The target is the anti-sigma factor antagonist from Amycolatopsis.

Target sequence: MSRVPRVPEEPAGLTTPTPLRVSARWPGGDVAVLAVEGELDLATADRLGAAFRRLVARRPRVVVVDLSGVAFLGSSGLAAIASALTAGVELRIVAPGSLGRIFALTALDKVLDVYDSVEEALAAG

Starting binder sequence: MSEALREKVKKLAEIFERFEELRDELEYSGEGSPEEIAEAYEKFLKEARKATEEVRKELKRERQ

Computed backbone of the complex, before any changes:
């Protein structure tokens, strides 16, 4: 079986990764919100993991991972999120609409607390 | 955090990562028929649900 090689046509764009933006904010006390925007896939999942680890190093009690700005959620993104279960913080996931359905399909909603909005995730206590 | 929970979570994460690699290979090669892609997805879901259940059981044990 032959494979079609994938060759980038624009090498000057080597510094133009799949767009993913990850930012953190502290709306109050010991609760942090990690907001994720863009495509979360094999090429970008490590960026989320690194940002999450930097955030956990500040010792929050709760981390809200807000996926509402994610345009594509690949299984490597799910792997990064599931790996956060062992970080020693209370984890809350914001995954509205079709994103939440991905968590249900994989049964991850049985091990992660999934919310429709940041407001609902913050209200949980 | 128990070593058993870490092991189960690592296994779950590996299943998810391997599936994305497989999907990329099937798309890249041009050999992935719609039926083959659907079969790979169904196998992934079965494995993911089983691995997630193992994590759920371990989390329940640690809360005891």
């Amino acid at each position: 079986m032959s494979r079609v090689p994938r060759v980038p046509e624009e090498p000057a764009g080597l510094t133009t990764p799949t767009p993913l933006r990850v930012s953190a904010r502290w709306p109050g006390g010991d609760v942090a919100v990690l907001a994720v925007e863009g495509e979360l896939d094999l090429a970008t999942a490590d960026r989320l993991g690194a940002a999450f680890r930097r955030l956990v190093a500040r010792r929050p009690r709760v981390v809200v991972v807000d996926l509402s700005g994610v345009a594509f959620l690949g299984s490597s993104g799910l792997a990064a999120i599931a790996s956060a279960l062992t970080a020693g913080v209370e984890l809350r996931i914001v995954a509205p609409g079709s994103l939440g359905r991905i968590f249900a399909l994989t049964a991850l909603d049985k091990v992660l607390d999934v919310y429709d909005s940041v407001e609902e995730a913050l209200a949980a206590g | 955090m128990s070593e058993a929970l870490r092991e189960k979570v690592k296994k779950l994460a590996e299943i998810f990562e391997r599936f994305e690699e497989l999907r990329d290979e099937l798309e890249y090669s041009g050999e992935g028929s719609p039926e083959e892609i659907a079969e790979a997805y169904e196998k992934f879901l079965k494995e993911a649900r089983k691995a997630t259940e193992e994590v759920r059981k371990e989390l329940k044990r640690e809360r005891q």

All structures here are computed, and every effect on binding is a prediction drawn from them, not a measurement.

Variant 1 makes three swaps in the starting binder, the first reference: E20→N, A48→R and R56→F. E20, on helix 1, hydrogen-bonds to the backbone of target L42, S75 and S76 and to the S76 side chain, and lies against G74 and the like-charged D41. On helix 2, A48 grazes target T106 and R56 rests on target V111. The result is a large loss of predicted affinity. No reliable pose emerges, so the new contacts are unknown and no single swap can be blamed.

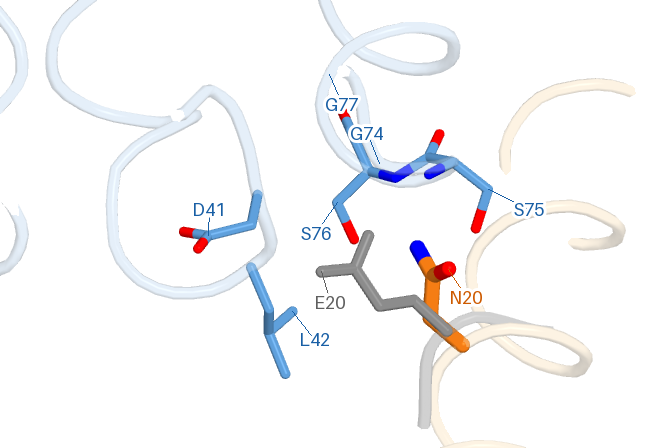
E20→N, with the variant laid onto the earlier design's pose near target D41, L42 and G74 to G77; the old side chain is gray, the new one orange and the target's residues blue. Here and below, any dashes link polar atoms that lie close in one sampled model; only those that persist from model to model count as bonds in the text.

Variant 2 is E31→R, at a binder loop position with no lasting target contact. With this swap, predicted binding stays about where it is. R31 finds no steady partner either, which probably explains why reversing the charge matters so little.

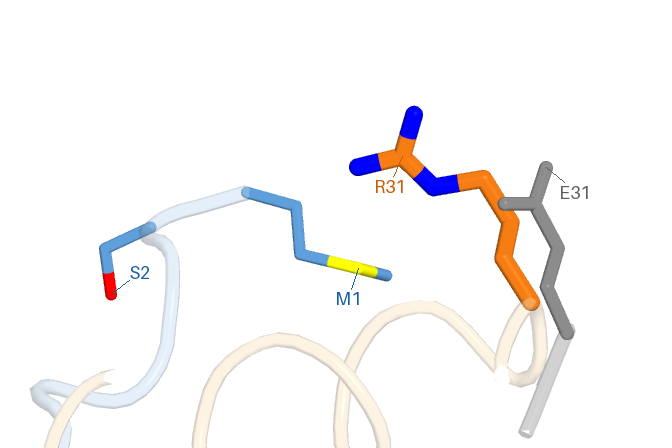
E31→R, shown with target M1 and S2.

Variant 3 is T52→V, on helix 2. T52 hydrogen-bonds to the backbone of target T106 and sits against A107, L108 and V111. The swap seems to help predicted binding. V52 gives up the hydrogen bond but keeps those three nonpolar neighbors, while binder L12 gains target L108 and binder R49 gains target A107. Valine has threonine's shape with a methyl in place of the hydroxyl, which likely suits this greasy patch better. This variant becomes the reference.

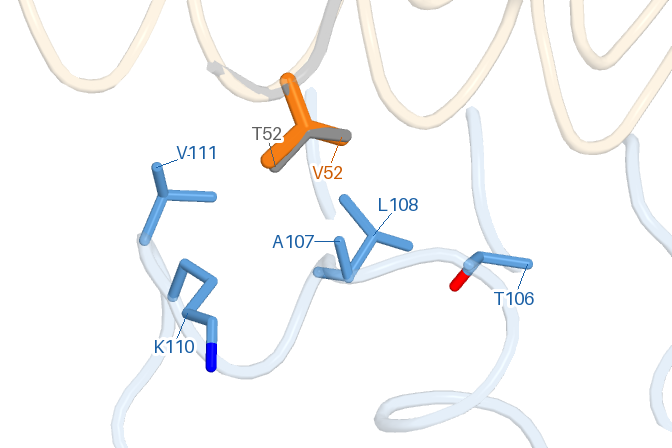
T52→V beside target T106, A107, L108, K110 and V111.

Variant 4 combines L5→D, R6→F and E20→A, all on helix 1. L5 and R6 both lean on target T86, and E20 holds its hydrogen bonds to target L42, S75 and S76. In the model, these swaps render the binder far less sticky toward the target. The complex has no dependable pose. Alanine cannot make the glutamate's side-chain bonds, a plausible cause, though the other two swaps may contribute.

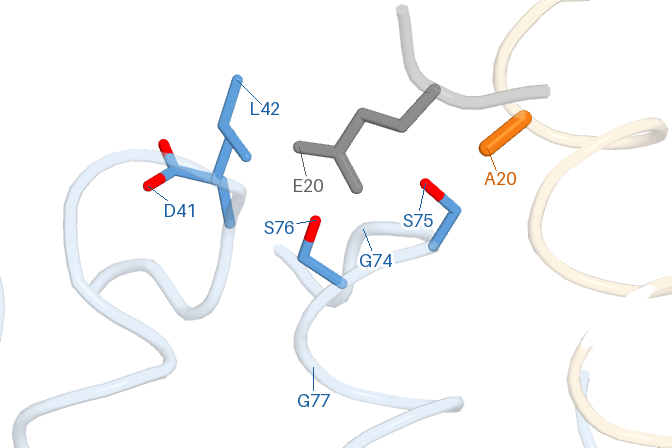
E20→A near target D41, L42 and G74 to G77.

Variant 5 carries E21→K, E58→Q and L59→M. E21, on helix 1, only brushes target L42; on helix 2, E58 has no steady partner and L59 touches target V111. Predicted affinity comes out at parity. K21 now lies against target L42, Q58 stays free, and M59 reaches target L85 as well as V111. The added contacts may be too peripheral to count, and the reference is unchanged.

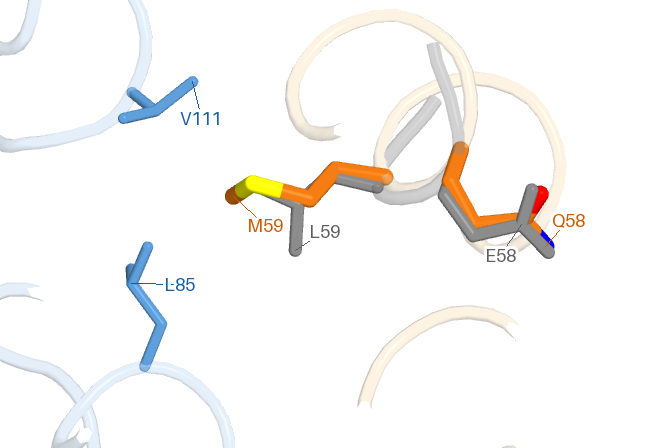
L59→M and E58→Q with target L85 and V111.

Variant 6 is A48→M, where the small helix 2 alanine just grazes target T106. Make this swap and predicted binding goes down sharply. M48 presses on T106, but binder L12 loses target L108 and binder E20 moves out of contact with target D41. There is probably little room here, so a long side chain shifts the rest of the interface. The arginine in variant 1 is consistent with that reading.

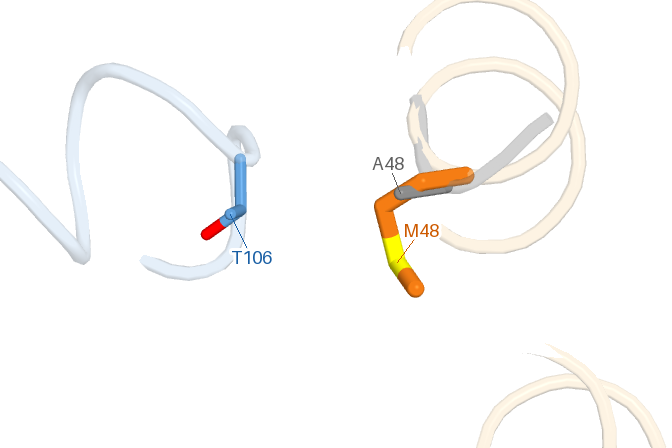
A48→M next to target T106.

Variant 7 brings together M1→S, E20→D and R49→Y. Binder M1 touches target T86, E20 bonds to target L42, S75 and S76, and R49 on helix 2 bonds to the backbone of target L105 while touching A107. The set seems not to matter for predicted binding. S1 lets go of the target, and V52 loses target L108. Y49 keeps the L105 bond and adds T106. D20 still bonds to the backbone of L42 and S76 and to the S76 side chain, suggesting that a shorter carboxylate can do much of the same job.

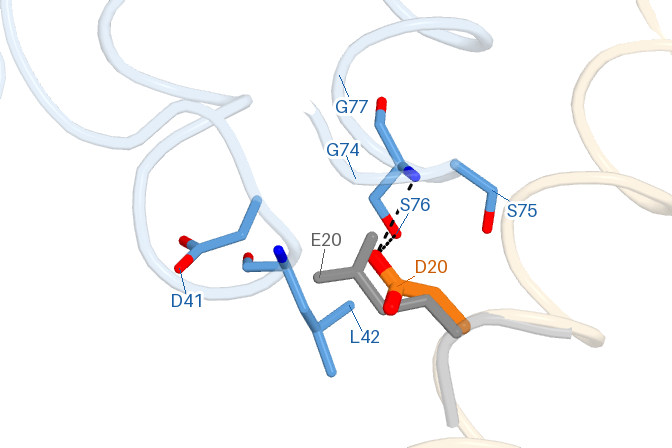
E20→D near target D41, L42 and G74 to G77.

Variant 8 changes three helix 1 positions: F16→R, E17→A and E20→M. F16 lies against target S75, L78, A79, T106 and L108, with a backbone hydrogen bond to S75. E17 touches target A79, and E20 supplies the neighboring hydrogen bonds. The modelled binder is much less sticky toward the target. It settles into no trustworthy pose. Putting a charge into a largely nonpolar site and removing the carboxylate could each be costly, but this variant cannot separate them.

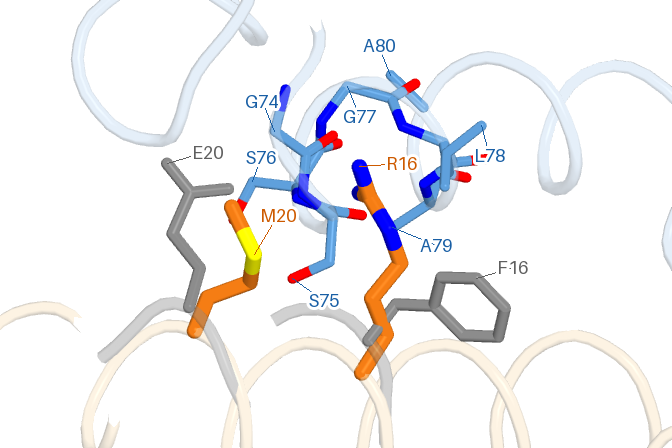
F16→R and E20→M, with the variant laid onto the earlier design's pose near target G74 to A80.

Variant 9 is E20→L alone, replacing the glutamate that bonds to target L42, S75 and S76 and sits near D41. Predicted affinity shows a large loss. L20 touches L42, S75 and S76 but makes no hydrogen bonds; binder L12 also loses target L108, and binder E17 loses target A79. Backbone NH groups at the start of a helix, where S75 and S76 sit, generally need acceptors. Covering them with leucine likely costs more than is saved by removing the like charge near D41.

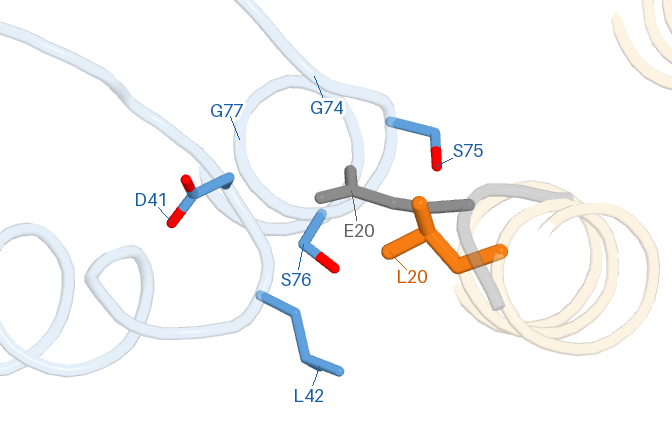
E20→L near target D41, L42 and G74 to G77.

Variant 10 is E20→P, at the same hydrogen-bonding glutamate. With proline there, predicted binding goes down. P20 touches only target S75. Binder L12 trades target L108 for A82, and binder F44 loses target T106. The missing hydrogen bonds are again the likely cause. The drop is smaller than with leucine, although proline usually strains a helix, and the contacts do not explain the difference.

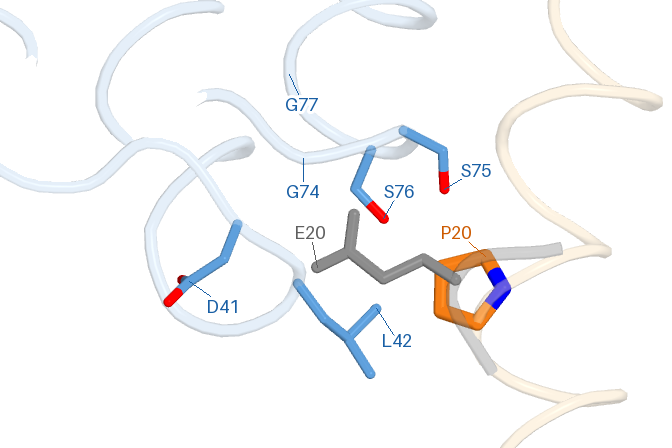
E20→P near target D41, L42 and G74 to G77.

Variant 11 is V52→Q, replacing the valine that nestles against target A107, L108 and V111. The swap seems to hurt predicted binding badly. Q52 keeps A107 and V111 but exchanges L108 for K110, while binder E20 gains a hydrogen bond to target S75 and moves away from D41. Taken with threonine and valine, this suggests a site for a compact nonpolar side chain, where a longer polar amide fits poorly.

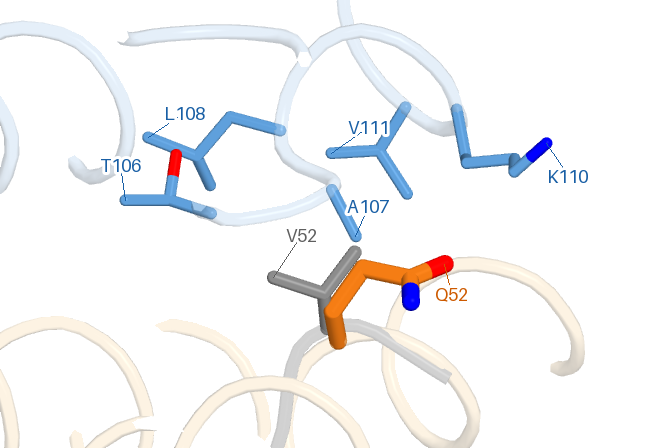
V52→Q beside target T106, A107, L108, K110 and V111.

Variant 12 has F16→A, E17→V and S33→T. F16 spans target S75, L78, A79, T106 and L108, E17 touches target A79, and the binder's loop residue S33 has no steady contact. The swaps leave the modelled binder no more or less sticky. A16 keeps only S75, V17 turns to target L42, and T33 stays free. Binder L12, A13 and E20 lose target L108, A79 and G74, respectively. Meanwhile binder F19 and F44 close in on target S75 and binder R49 on target T106, which may make up for the missing ring.

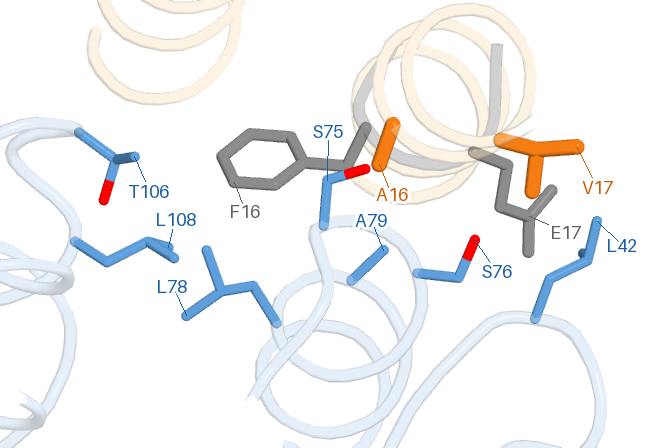
F16→A and E17→V with target L42, S75, S76, L78, A79, T106 and L108.

Variant 13 is E21→Q, at the helix 1 glutamate that skims target L42. Predicted affinity is at parity. Q21 skims L42 just as lightly, so the charge at this edge appears to matter little.

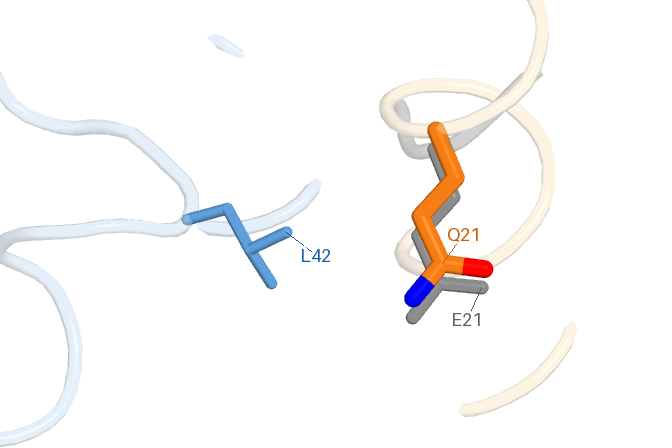
E21→Q near target L42.

Variant 14 joins F16→A and E17→V with L59→M. F16 covers the target patch around L78 and A79, E17 touches target A79, and L59 touches target V111. Make these swaps and predicted binding stays put. Again A16 holds only target S75 and V17 meets target L42, while M59 adds target L85. Binder F44 and R49 gain contacts, L12 and A13 lose theirs, and E20 drops its own backbone bond to target S75. The phenyl ring looks dispensable, at least alongside V17.

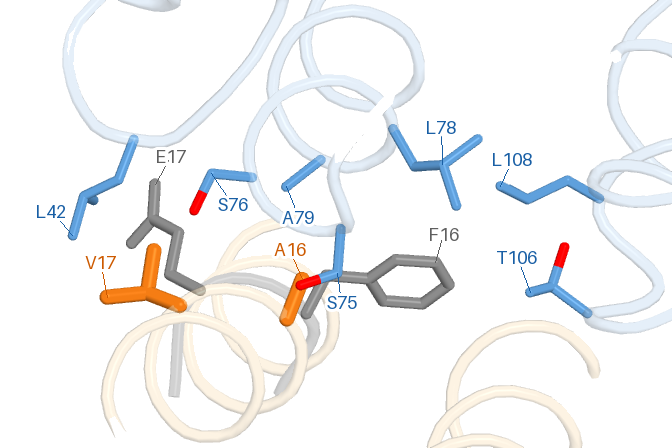
F16→A and E17→V with target L42, S75, S76, L78, A79, T106 and L108.

Variant 15 makes F16→L, E17→V and F19→Y, all on helix 1. F16 reaches from target S75, L78 and A79 across to T106 and L108, E17 touches target A79, and F19 grazes target S75. Together the swaps seem to help predicted binding. L16 keeps S75, with its backbone bond, and L78 and A79, but no longer reaches T106 or L108. V17 rests on target S76, and Y19 still only grazes S75. Binder E21 gains target L42, while binder L12 and R49 lose target L108 and A107. Leucine may fit more comfortably than the ring while filling more space than alanine, but no swap is tested alone, so the credit is shared. All three pass into the new reference.

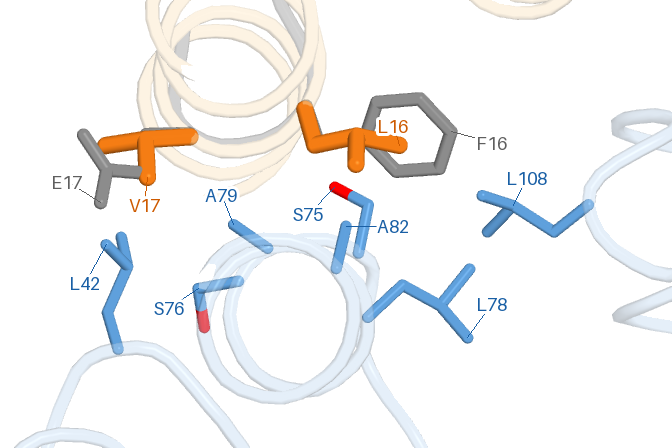
F16→L and E17→V with target L42, S75, S76, L78, A79, A82 and L108.

Variant 16 is M1→P, at the binder's N-terminus, where methionine touches target T86. In the model, the binder is about as sticky as before. P1 touches T86 too, and this loose end probably asks little of its side chain.

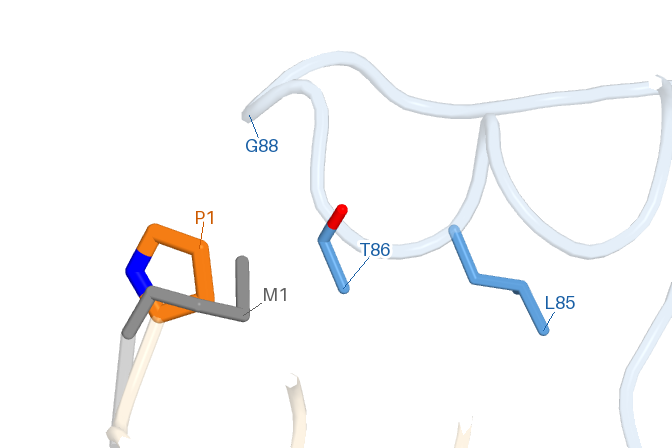
M1→P with target L85, T86 and G88.

Variant 17 groups M1→P, K10→E and E21→K. Binder M1 touches target T86, K10 on helix 1 has no steady partner, and E21 now lies against target L42. The outcome is parity in predicted affinity. P1 and K21 keep the same partners and E10 has none, so the two charge reversals appear to fall outside the core of the interface.

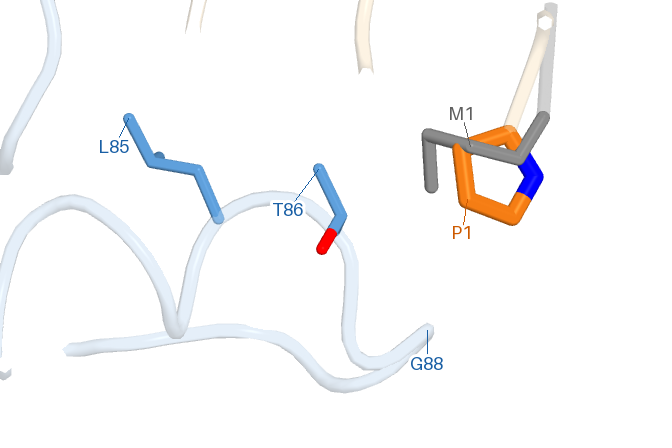
M1→P with target L85, T86 and G88.

Variant 18 is E21→K by itself, at the glutamate resting on target L42. With lysine there, predicted binding holds level. K21 rests on L42 as well. Both side chains have a hydrocarbon stem that could make this contact whatever the charge at the tip.

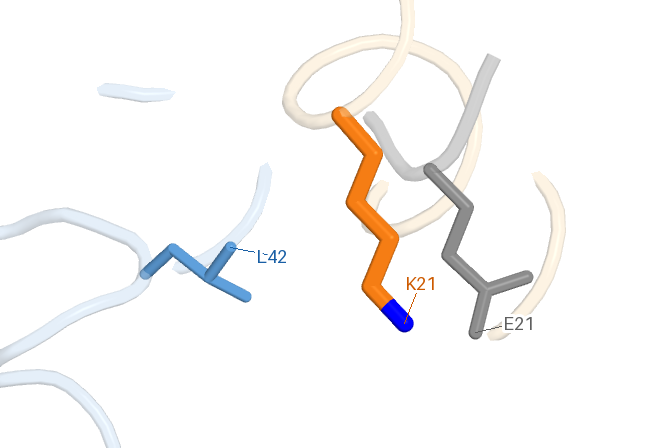
E21→K near target L42.

Variant 19 is E20→F, at the glutamate still bonded to target L42, S75 and S76. The swap seems to do great harm to predicted binding. F20 touches L42 and S75 without any hydrogen bond. Binder L45 gains target L105, but binder L16, V17 and E21 lose their packing on target S75, S76 and L42, respectively. The ring likely leaves the polar site unsatisfied and pushes its neighbors away. The reference stands.

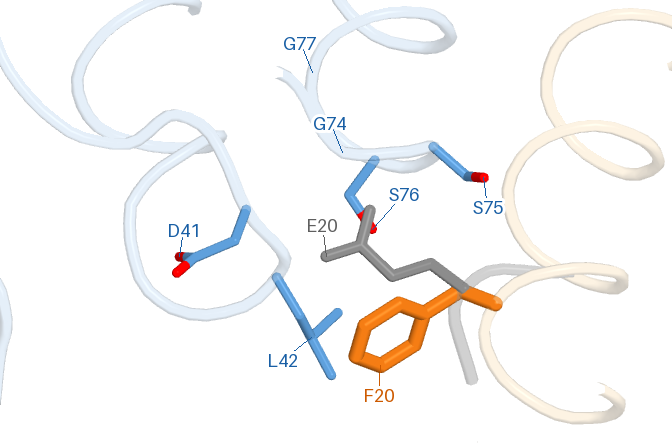
E20→F near target D41, L42 and G74 to G77.

The best design overall is variant 15, which carries T52→V, F16→L, E17→V and F19→Y. It has a confidently modelled interface and is predicted to bind far better than the start.

Final binder sequence: MSEALREKVKKLAEILVRYEELRDELEYSGEGSPEEIAEAYEKFLKEARKAVEEVRKELKRERQ

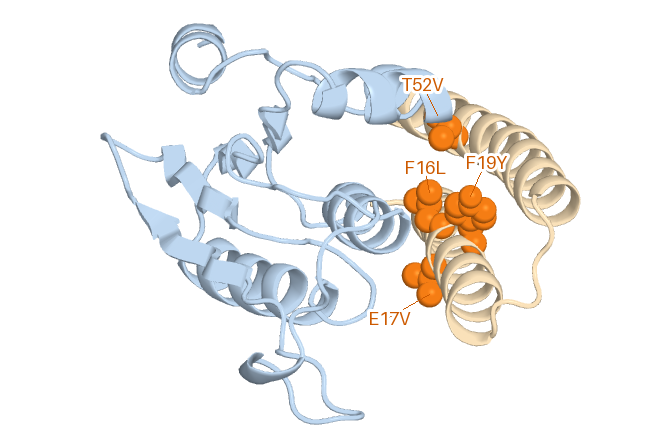
The whole final complex, with the target pale blue, the binder pale orange and the side chains that differ from the start as orange spheres.

The predictions favor, above all, a carboxylate at binder position 20, hydrogen-bonded to target L42, S75 and S76 despite the nearby D41. Glutamate serves, and aspartate is tolerated in the one combination tried. Leucine, phenylalanine and proline each lower predicted binding alone, and every combination with asparagine, alanine or methionine there loses its pose.

At binder position 52, the predictions favor a compact nonpolar side chain against target A107, L108 and V111: valine does better than threonine and far better than glutamine. Binder position 48, facing target T106, appears best kept small. At binder position 16, leucine against target S75, L78 and A79 is favored as a set with V17 and Y19; an aromatic ring there is not required, and arginine appears only in a variant with no reliable pose.

Binder V9, L12 and A13 extend the nonpolar contact along the target helix from A79 to T86, and V55, R56 and L59 surround target V111, though none of these is tested alone. The swaps tried at binder positions 1, 10, 21, 31, 33, 58 and 59 come with little predicted change. The main things to avoid are a nonpolar residue at 20, bulk at 48 and a long polar side chain at 52.